The target was the putative transposase MJ0856.1 from Methanocaldococcus jannaschii, possibly a single domain of it. Its site comprised a helical face, a set of strands with adjoining loops, and an extended segment near the C-terminus.

Target sequence: MHNISAKKFLGYLKNKCLEFGVKVIEGNPAYTSIKCPNCGSRLSQLYKLADERALPSRLMYCFDCGFYADRDTVAVFNLIKRFTGLYPFSPKSNEPIAEGTVFPDEAMG

Starting minibinder, 90 residues: SMSEFMERAAQIFRDLMEILRESAKAPEPITFKMFRDGDVVLFEISAPVEDAEKVLRRVLDYLEGKGVEFEVGPEGEDRVKIVVMLERNQ

Folding the sequences together gives this model.
């Protein structure tokens, strides 16, 4: 499988036992249906991998815009938006402390 | 200390970049961003893939027991984005 879509990649992870015995636990549906307070896209839940288990974490991440916060912070920002009609400021800096592009044949420093 | 934490984060980042470089579809670039907010470091790596199962297996095997949180998502047809988060004192 050389070229895969988001849905195929996640489906592959969830539906197959990898030879290392790792299992992915689907995140809480309520949080996976929660919209990003910054851009309105669906948020993804991060996972912690330990002891051949994938355990959901409190951190939510938006693959579309890079917003992230714990689920309680997301809930607060969405509540503020509901009552005020305004998107809140991001609670995290969106400016990276490092960024770059590396081609596969370049040495890593 | 904070400097030990940042060095651990940097080492995990470098190790993941090496895994991705070894598995990347040349000549497509790997891109990354790293963010820090207090005791939290989060980095995103977007990489081309030819064999997503092989790449995922290597990444998951490396991350086992590292105490990091992660998720992977697609980015277009031939790329994946890997997001890793570390928190000091986890």
């Amino acid at each position: 499988m050389h070229n895969i879509s988001a849905k195929k990649f996640l489906g592959y992870l969830k539906n197959k036992c990898l030879e290392f015995g790792v299992k992915v636990i689907e995140g809480n549906p309520a949080y996976t249906s929660i919209k990003c307070p910054n851009c309105g896209s669906r948020l993804s839940q991060l996972y912690k991998l330990a002891d051949e288990r994938a355990l959901p974490s409190r951190l939510m991440y938006c693959f579309d815009c890079g917003f992230y916060a714990d689920r309680d912070t997301v809930a607060v920002f969405n509540l503020i938006k509901r009552f005020t009609g305004l998107y809140p400021f991001s609670p995290k800096s969106n400016e990276p402390i490092a960024e770059g592009t590396v081609f596969p044949d370049e040495a890593m420093g | 200390s904070m400097s030990e934490f940042m060095e651990r984060a940097a080492q995990i980042f470098r190790d993941l970049m090496e895994i991705l470089r070894e598995s990347a579809k040349a000549p497509e670039p790997i891109t990354f961003k790293m963010f820090r907010d207090g005791d939290v470091v989060l980095f995103e790596i977007s990489a081309p893939v030819e064999d997503a199962e092989k790449v995922l297996r290597r990444v998951l095997d490396y991350l086992e027991g590292k105490g990091v949180e992660f998720e992977v998502g697609p980015e277009g047809e031939d790329r994946v984005k890997i997001v890793v988060m570390l928190e000091r004192n986890q």

All structures and binding effects described here were computed, and none was measured in an experiment. Each design was compared with the reference, meaning the best design up to that point, initially the starting sequence.

Design 1 swapped P to V at position 29, in a binder loop. The starting binder could not be placed reliably on the target, so P29 had no assignable partners. The predicted effect was neutral, and the placement stayed uncertain.

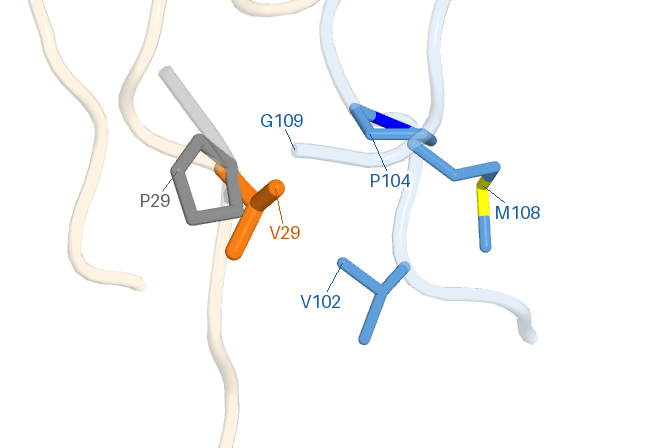
P to V at position 29, with the old binder overlaid on the new pose, showing the old side chain in gray, the new one in orange and target V102, P104, M108 and G109 in blue. Throughout, dashed lines are the polar contacts of just the one model drawn; the discussion ignores those that don't recur across predictions.

Design 2 changed L to A at position 60, in helix 2, where the leucine's contacts were likewise undefined. It was computed to fare as poorly as the start, again without a dependable pose.

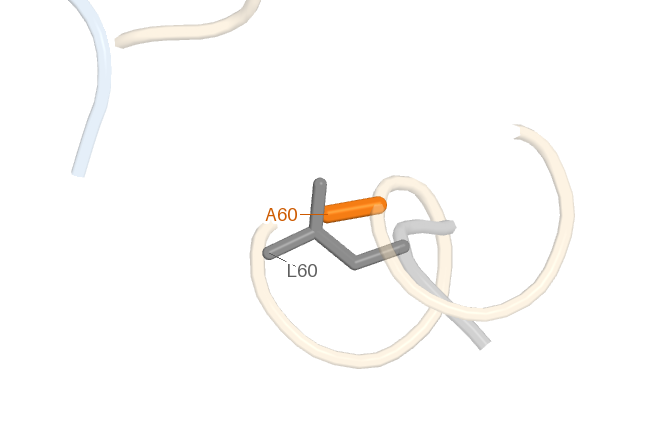
L to A at position 60, with the old binder overlaid on the new pose and no target residue near enough to draw.

Design 3 carried F to I at position 35, a strand 1 residue with no established partners. The prediction did not improve, and the binding mode remained unresolved.

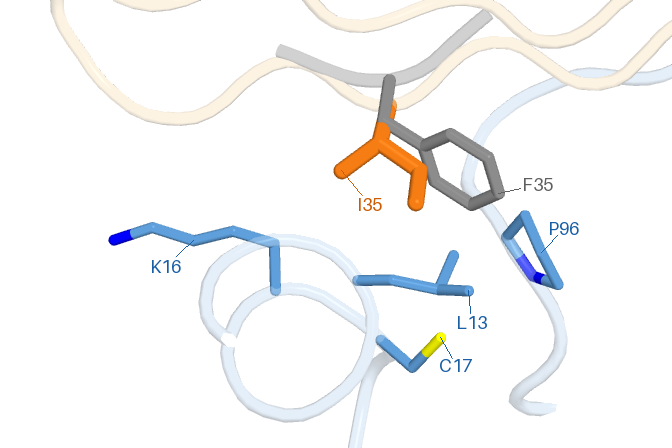
F to I at position 35, with the old binder overlaid on the new pose, beside target L13, K16, C17 and P96.

Design 4 swapped L to I at position 42, in strand 2, also without known contacts. Moving the side chain's branch point made no computed difference, and no reliable complex emerged.

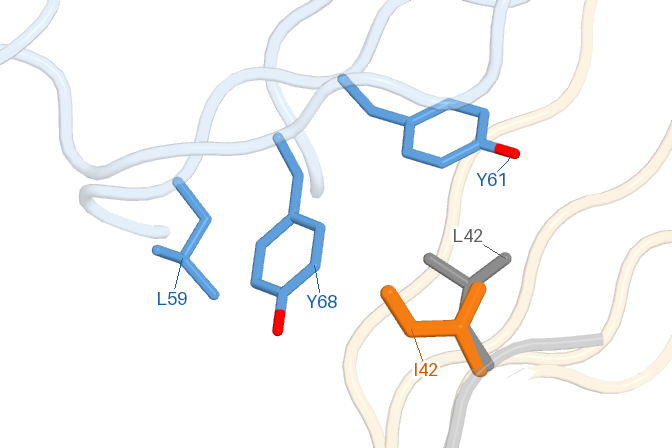
L to I at position 42, with target L59, Y61 and Y68.

Design 5 changed E to M at position 44, removing a strand 2 charge whose partners were undetermined. The predicted result was as poor as before, so the starting sequence remained the reference.

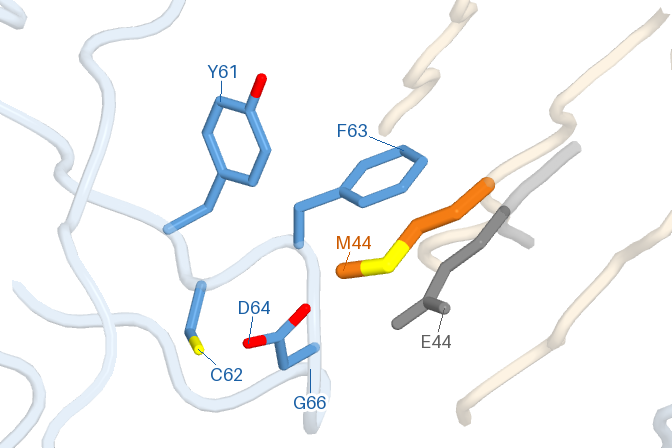
E to M at position 44, with target Y61, C62, F63, D64 and G66.

Design 6 carried F to L at position 32, in strand 1, where the phenylalanine had no assignable contacts. The predicted effect was strongly positive, and this became the reference. The binder now had a defined pose, with the backbone of L32 hydrogen-bonded to that of target G100. Because any such bond uses main-chain atoms, the side chain probably helped indirectly: the smaller, more flexible leucine may have let strand 1 settle alongside the target's C-terminal strand.

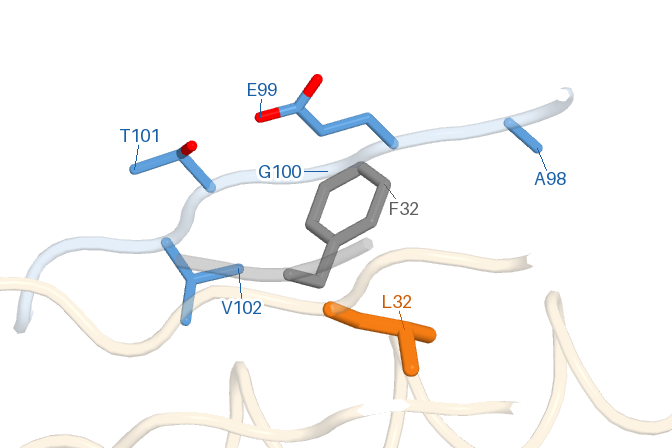
F to L at position 32, with target A98 through V102.

Design 7 swapped K to R at position 33, in strand 1, where the lysine lay against target P96 and E99. The computed effect was negligible, and the swap was not kept. Arginine retained both partners and formed a salt bridge with E99. Lysine already offered a long, positive side chain there, which may explain why little was gained.

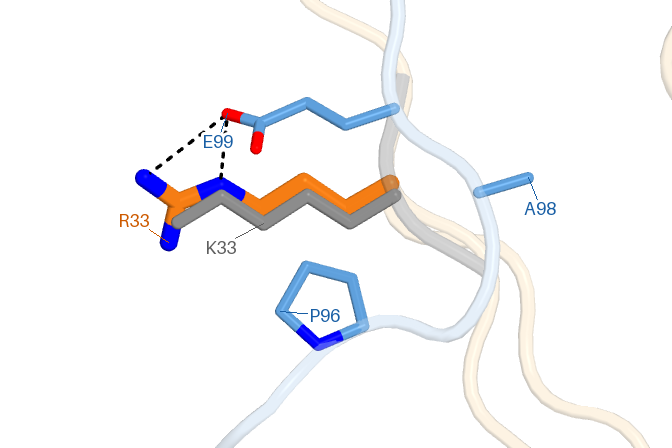
K to R at position 33, with target P96, A98 and E99.

Design 8 changed G to N at position 76, a loop residue with no persistent target contact. The prediction was essentially unchanged, and the reference stood. The asparagine only grazed target A6, suggesting a position too peripheral to contribute much.

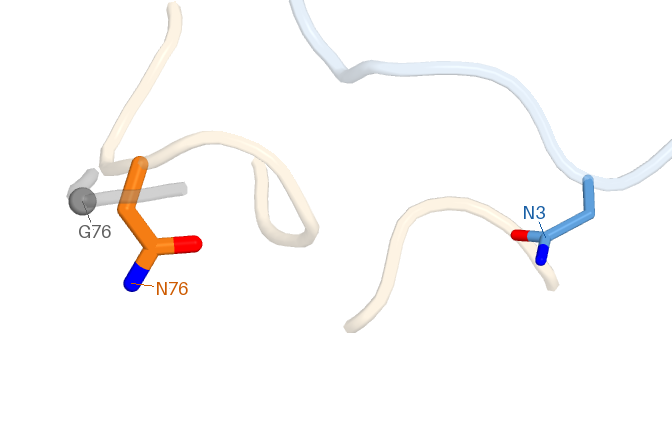
G to N at position 76, with target N3.

Design 9 carried V to Q at position 72, in strand 3, where the valine lightly brushed target L10 and F63. The swap was computed to be unfavorable and was dropped. Glutamine reached target L10 and K14, but binder P29 and I30 lost their packing against target T101 to F103. A polar amide may have suited this largely nonpolar spot less well than a beta-branched hydrophobic residue, a type that also favors strands.

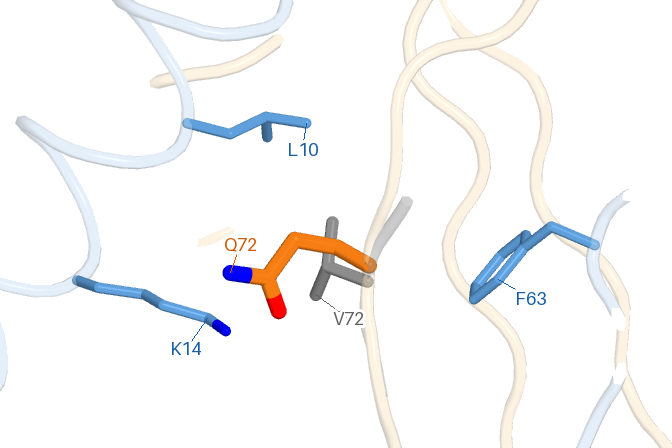
V to Q at position 72, with target L10, K14 and F63.

Design 10 swapped E to A at position 71, in strand 3, where the glutamate rested against target L46, Y47 and F63. The predicted effect was positive, and A71 joined L32 in the reference. Alanine kept the contacts with L46 and F63, while binder E53 and R57 met target F20 and binder E64 hydrogen-bonded to the backbone of target D51. The likely benefit was avoiding the cost of stripping water from a carboxylate among hydrophobic side chains.

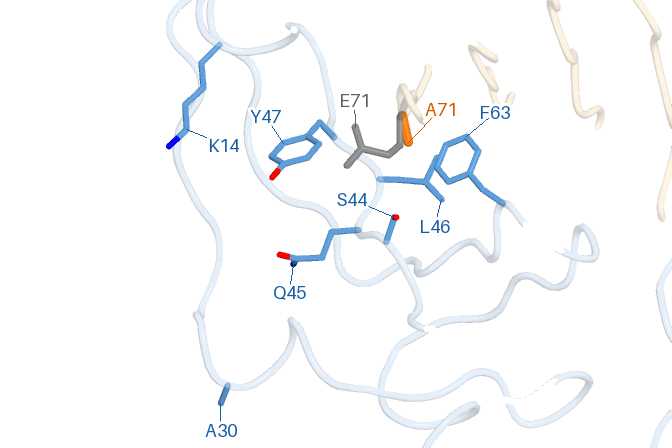
E to A at position 71, with target residues including L46, Y47 and F63.

Design 11 changed M to L at position 85, in strand 4, where the methionine contacted target L46 and Y68. This was computed to be neutral, so methionine stayed. Leucine held on to Y68 and exchanged L46 for L59, apparently trading one hydrophobic contact for a comparable one.

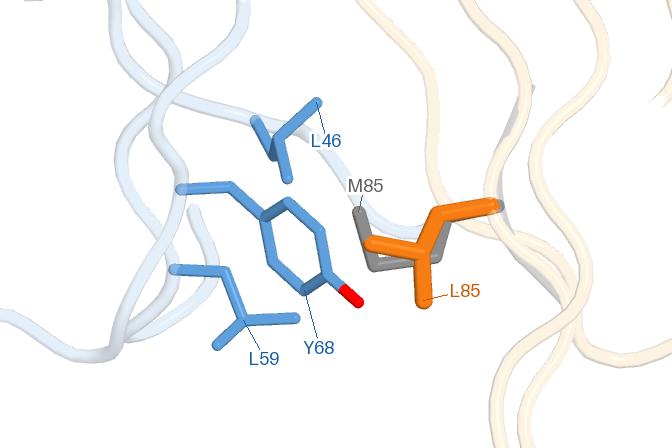
M to L at position 85, with target L46, L59 and Y68.

Design 12 combined P to Y at position 29, E to Y at position 69 and V to I at position 72. In its loop, P29 had leaned on target T101 and F103. In strand 3, E69 had contacted target Y47, K48 and L59 and hydrogen-bonded to S57, while V72 had skimmed target L13 and F63. Together the swaps were computed to be favorable, and all were carried forward.

Y29 lay against target T101, Y69 spread across target L46, Y47, K48, S57 and L59, and I72 met target L10. Binder V68 also gained a main-chain hydrogen bond with target L49. The broad ring at 69 plausibly covered a partly nonpolar surface better than glutamate, and isoleucine, unlike glutamine, preserved the branched hydrophobic character of 72. No swap was tested alone, so none could be credited individually.

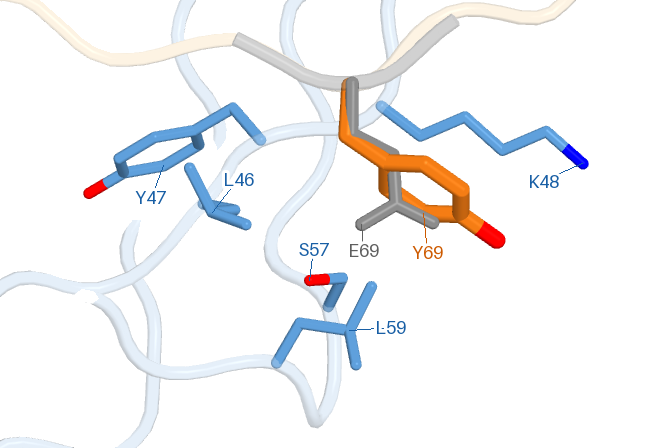
E to Y at position 69, with target L46, Y47, K48, S57 and L59.

Design 13 carried G to Q at position 73, in strand 3, where the glycine made marginal contact with target L10 and F63. The predicted effect was close to nil, and the swap was left behind. Glutamine hydrogen-bonded to target R42 and rested on F63; the contacts did not explain why this brought no benefit.

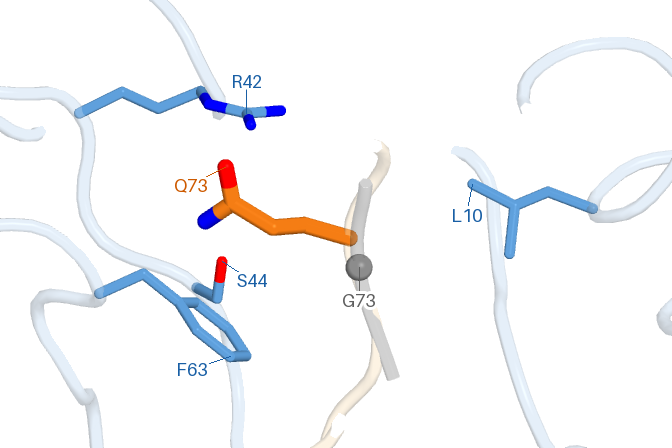
G to Q at position 73, with target L10, R42, S44 and F63.

Design 14 swapped V to L at position 68, in the loop before strand 3, where the valine both packed against target L49 and shared a main-chain hydrogen bond with it. The predicted effect was slightly positive, enough to replace the reference. Leucine itself only grazed target Y47, K48 and L49. Elsewhere, binder F35, L56 and E64 gained contacts with target S93, K16 and L49, respectively, while other contacts disappeared. These mixed changes gave no clear reason for the small gain.

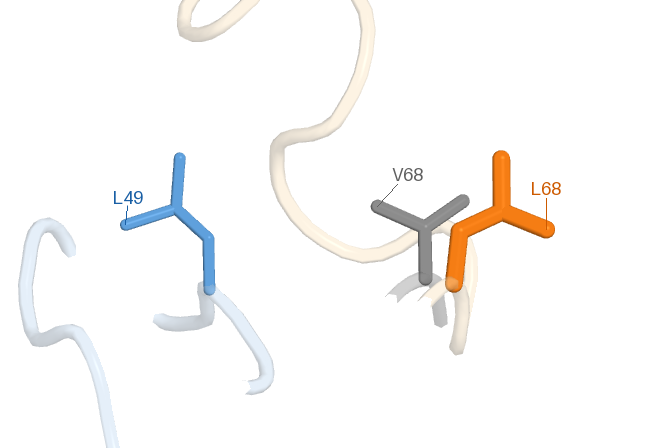
V to L at position 68, with target L49.

Design 15 changed E to R at position 87, in strand 4, where the glutamate formed a salt bridge with target R58. The charge reversal left the prediction about level and was not retained. Arginine lost the bridge and made only glancing contact with target L59. Either the ion pair contributed little, or new contacts between binder V49 and target I4, S5 and A6 offset its loss.

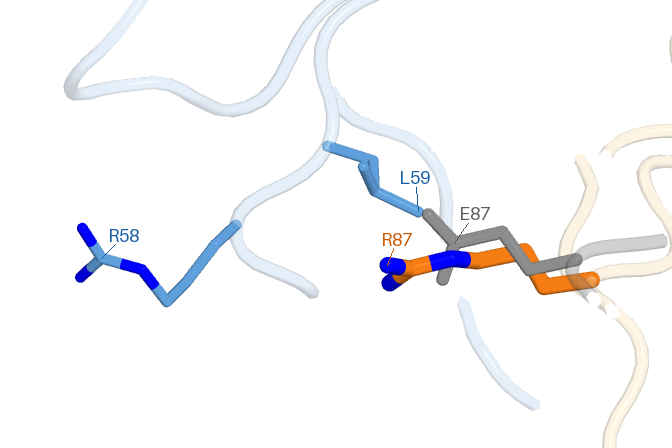
E to R at position 87, with target R58 and L59.

The best overall was design 14, which differed from the start by Y29, L32, L68, Y69, A71 and I72. It was computed to be far more favorable than the starting binder, although its interface was predicted with only moderate confidence.

Final sequence: SMSEFMERAAQIFRDLMEILRESAKAPEYITLKMFRDGDVVLFEISAPVEDAEKVLRRVLDYLEGKGLYFAIGPEGEDRVKIVVMLERNQ

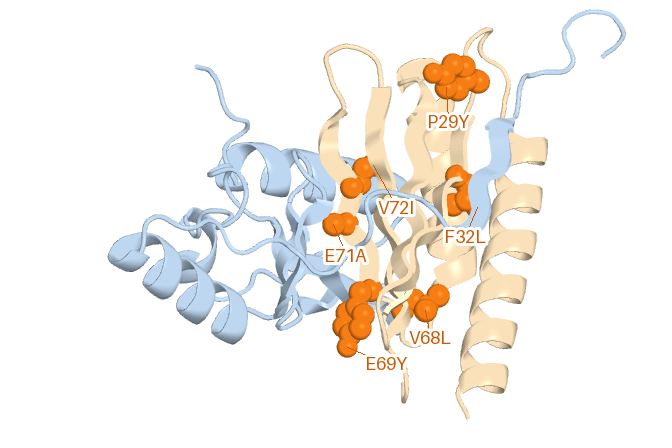
The final complex, with the target in pale blue, the binder in pale orange and the side chains that differ from the start as orange spheres.

Overall, the predictions favored a binder that paired its strands with the target's in two regions. In strand 1, binder I30, L32 and M34 made backbone hydrogen bonds along target I97 to V102, and leucine was strongly preferred to phenylalanine at 32. In and just before strand 3, binder F70 and G65 bonded to the backbones of target Y47 and L49. Here the predictions favored a small, uncharged residue at 71 against target F63 and, slightly, leucine over valine at 68. Tyrosines at 29 and 69 with isoleucine at 72 were favored as a set. Further hydrophobic packing came from binder L56 on target F20, I72 and P74 around target Y12, and V83 and M85 on the patch containing target Y61, F63 and Y68.

The residues to avoid, by these predictions, were phenylalanine at 32, glutamate at 71 and glutamine at 72. Adding a salt bridge at 33 or a hydrogen bond at 73 brought no computed advantage, suggesting that backbone pairing and well-fitted nonpolar side chains mattered more than extra polar contacts.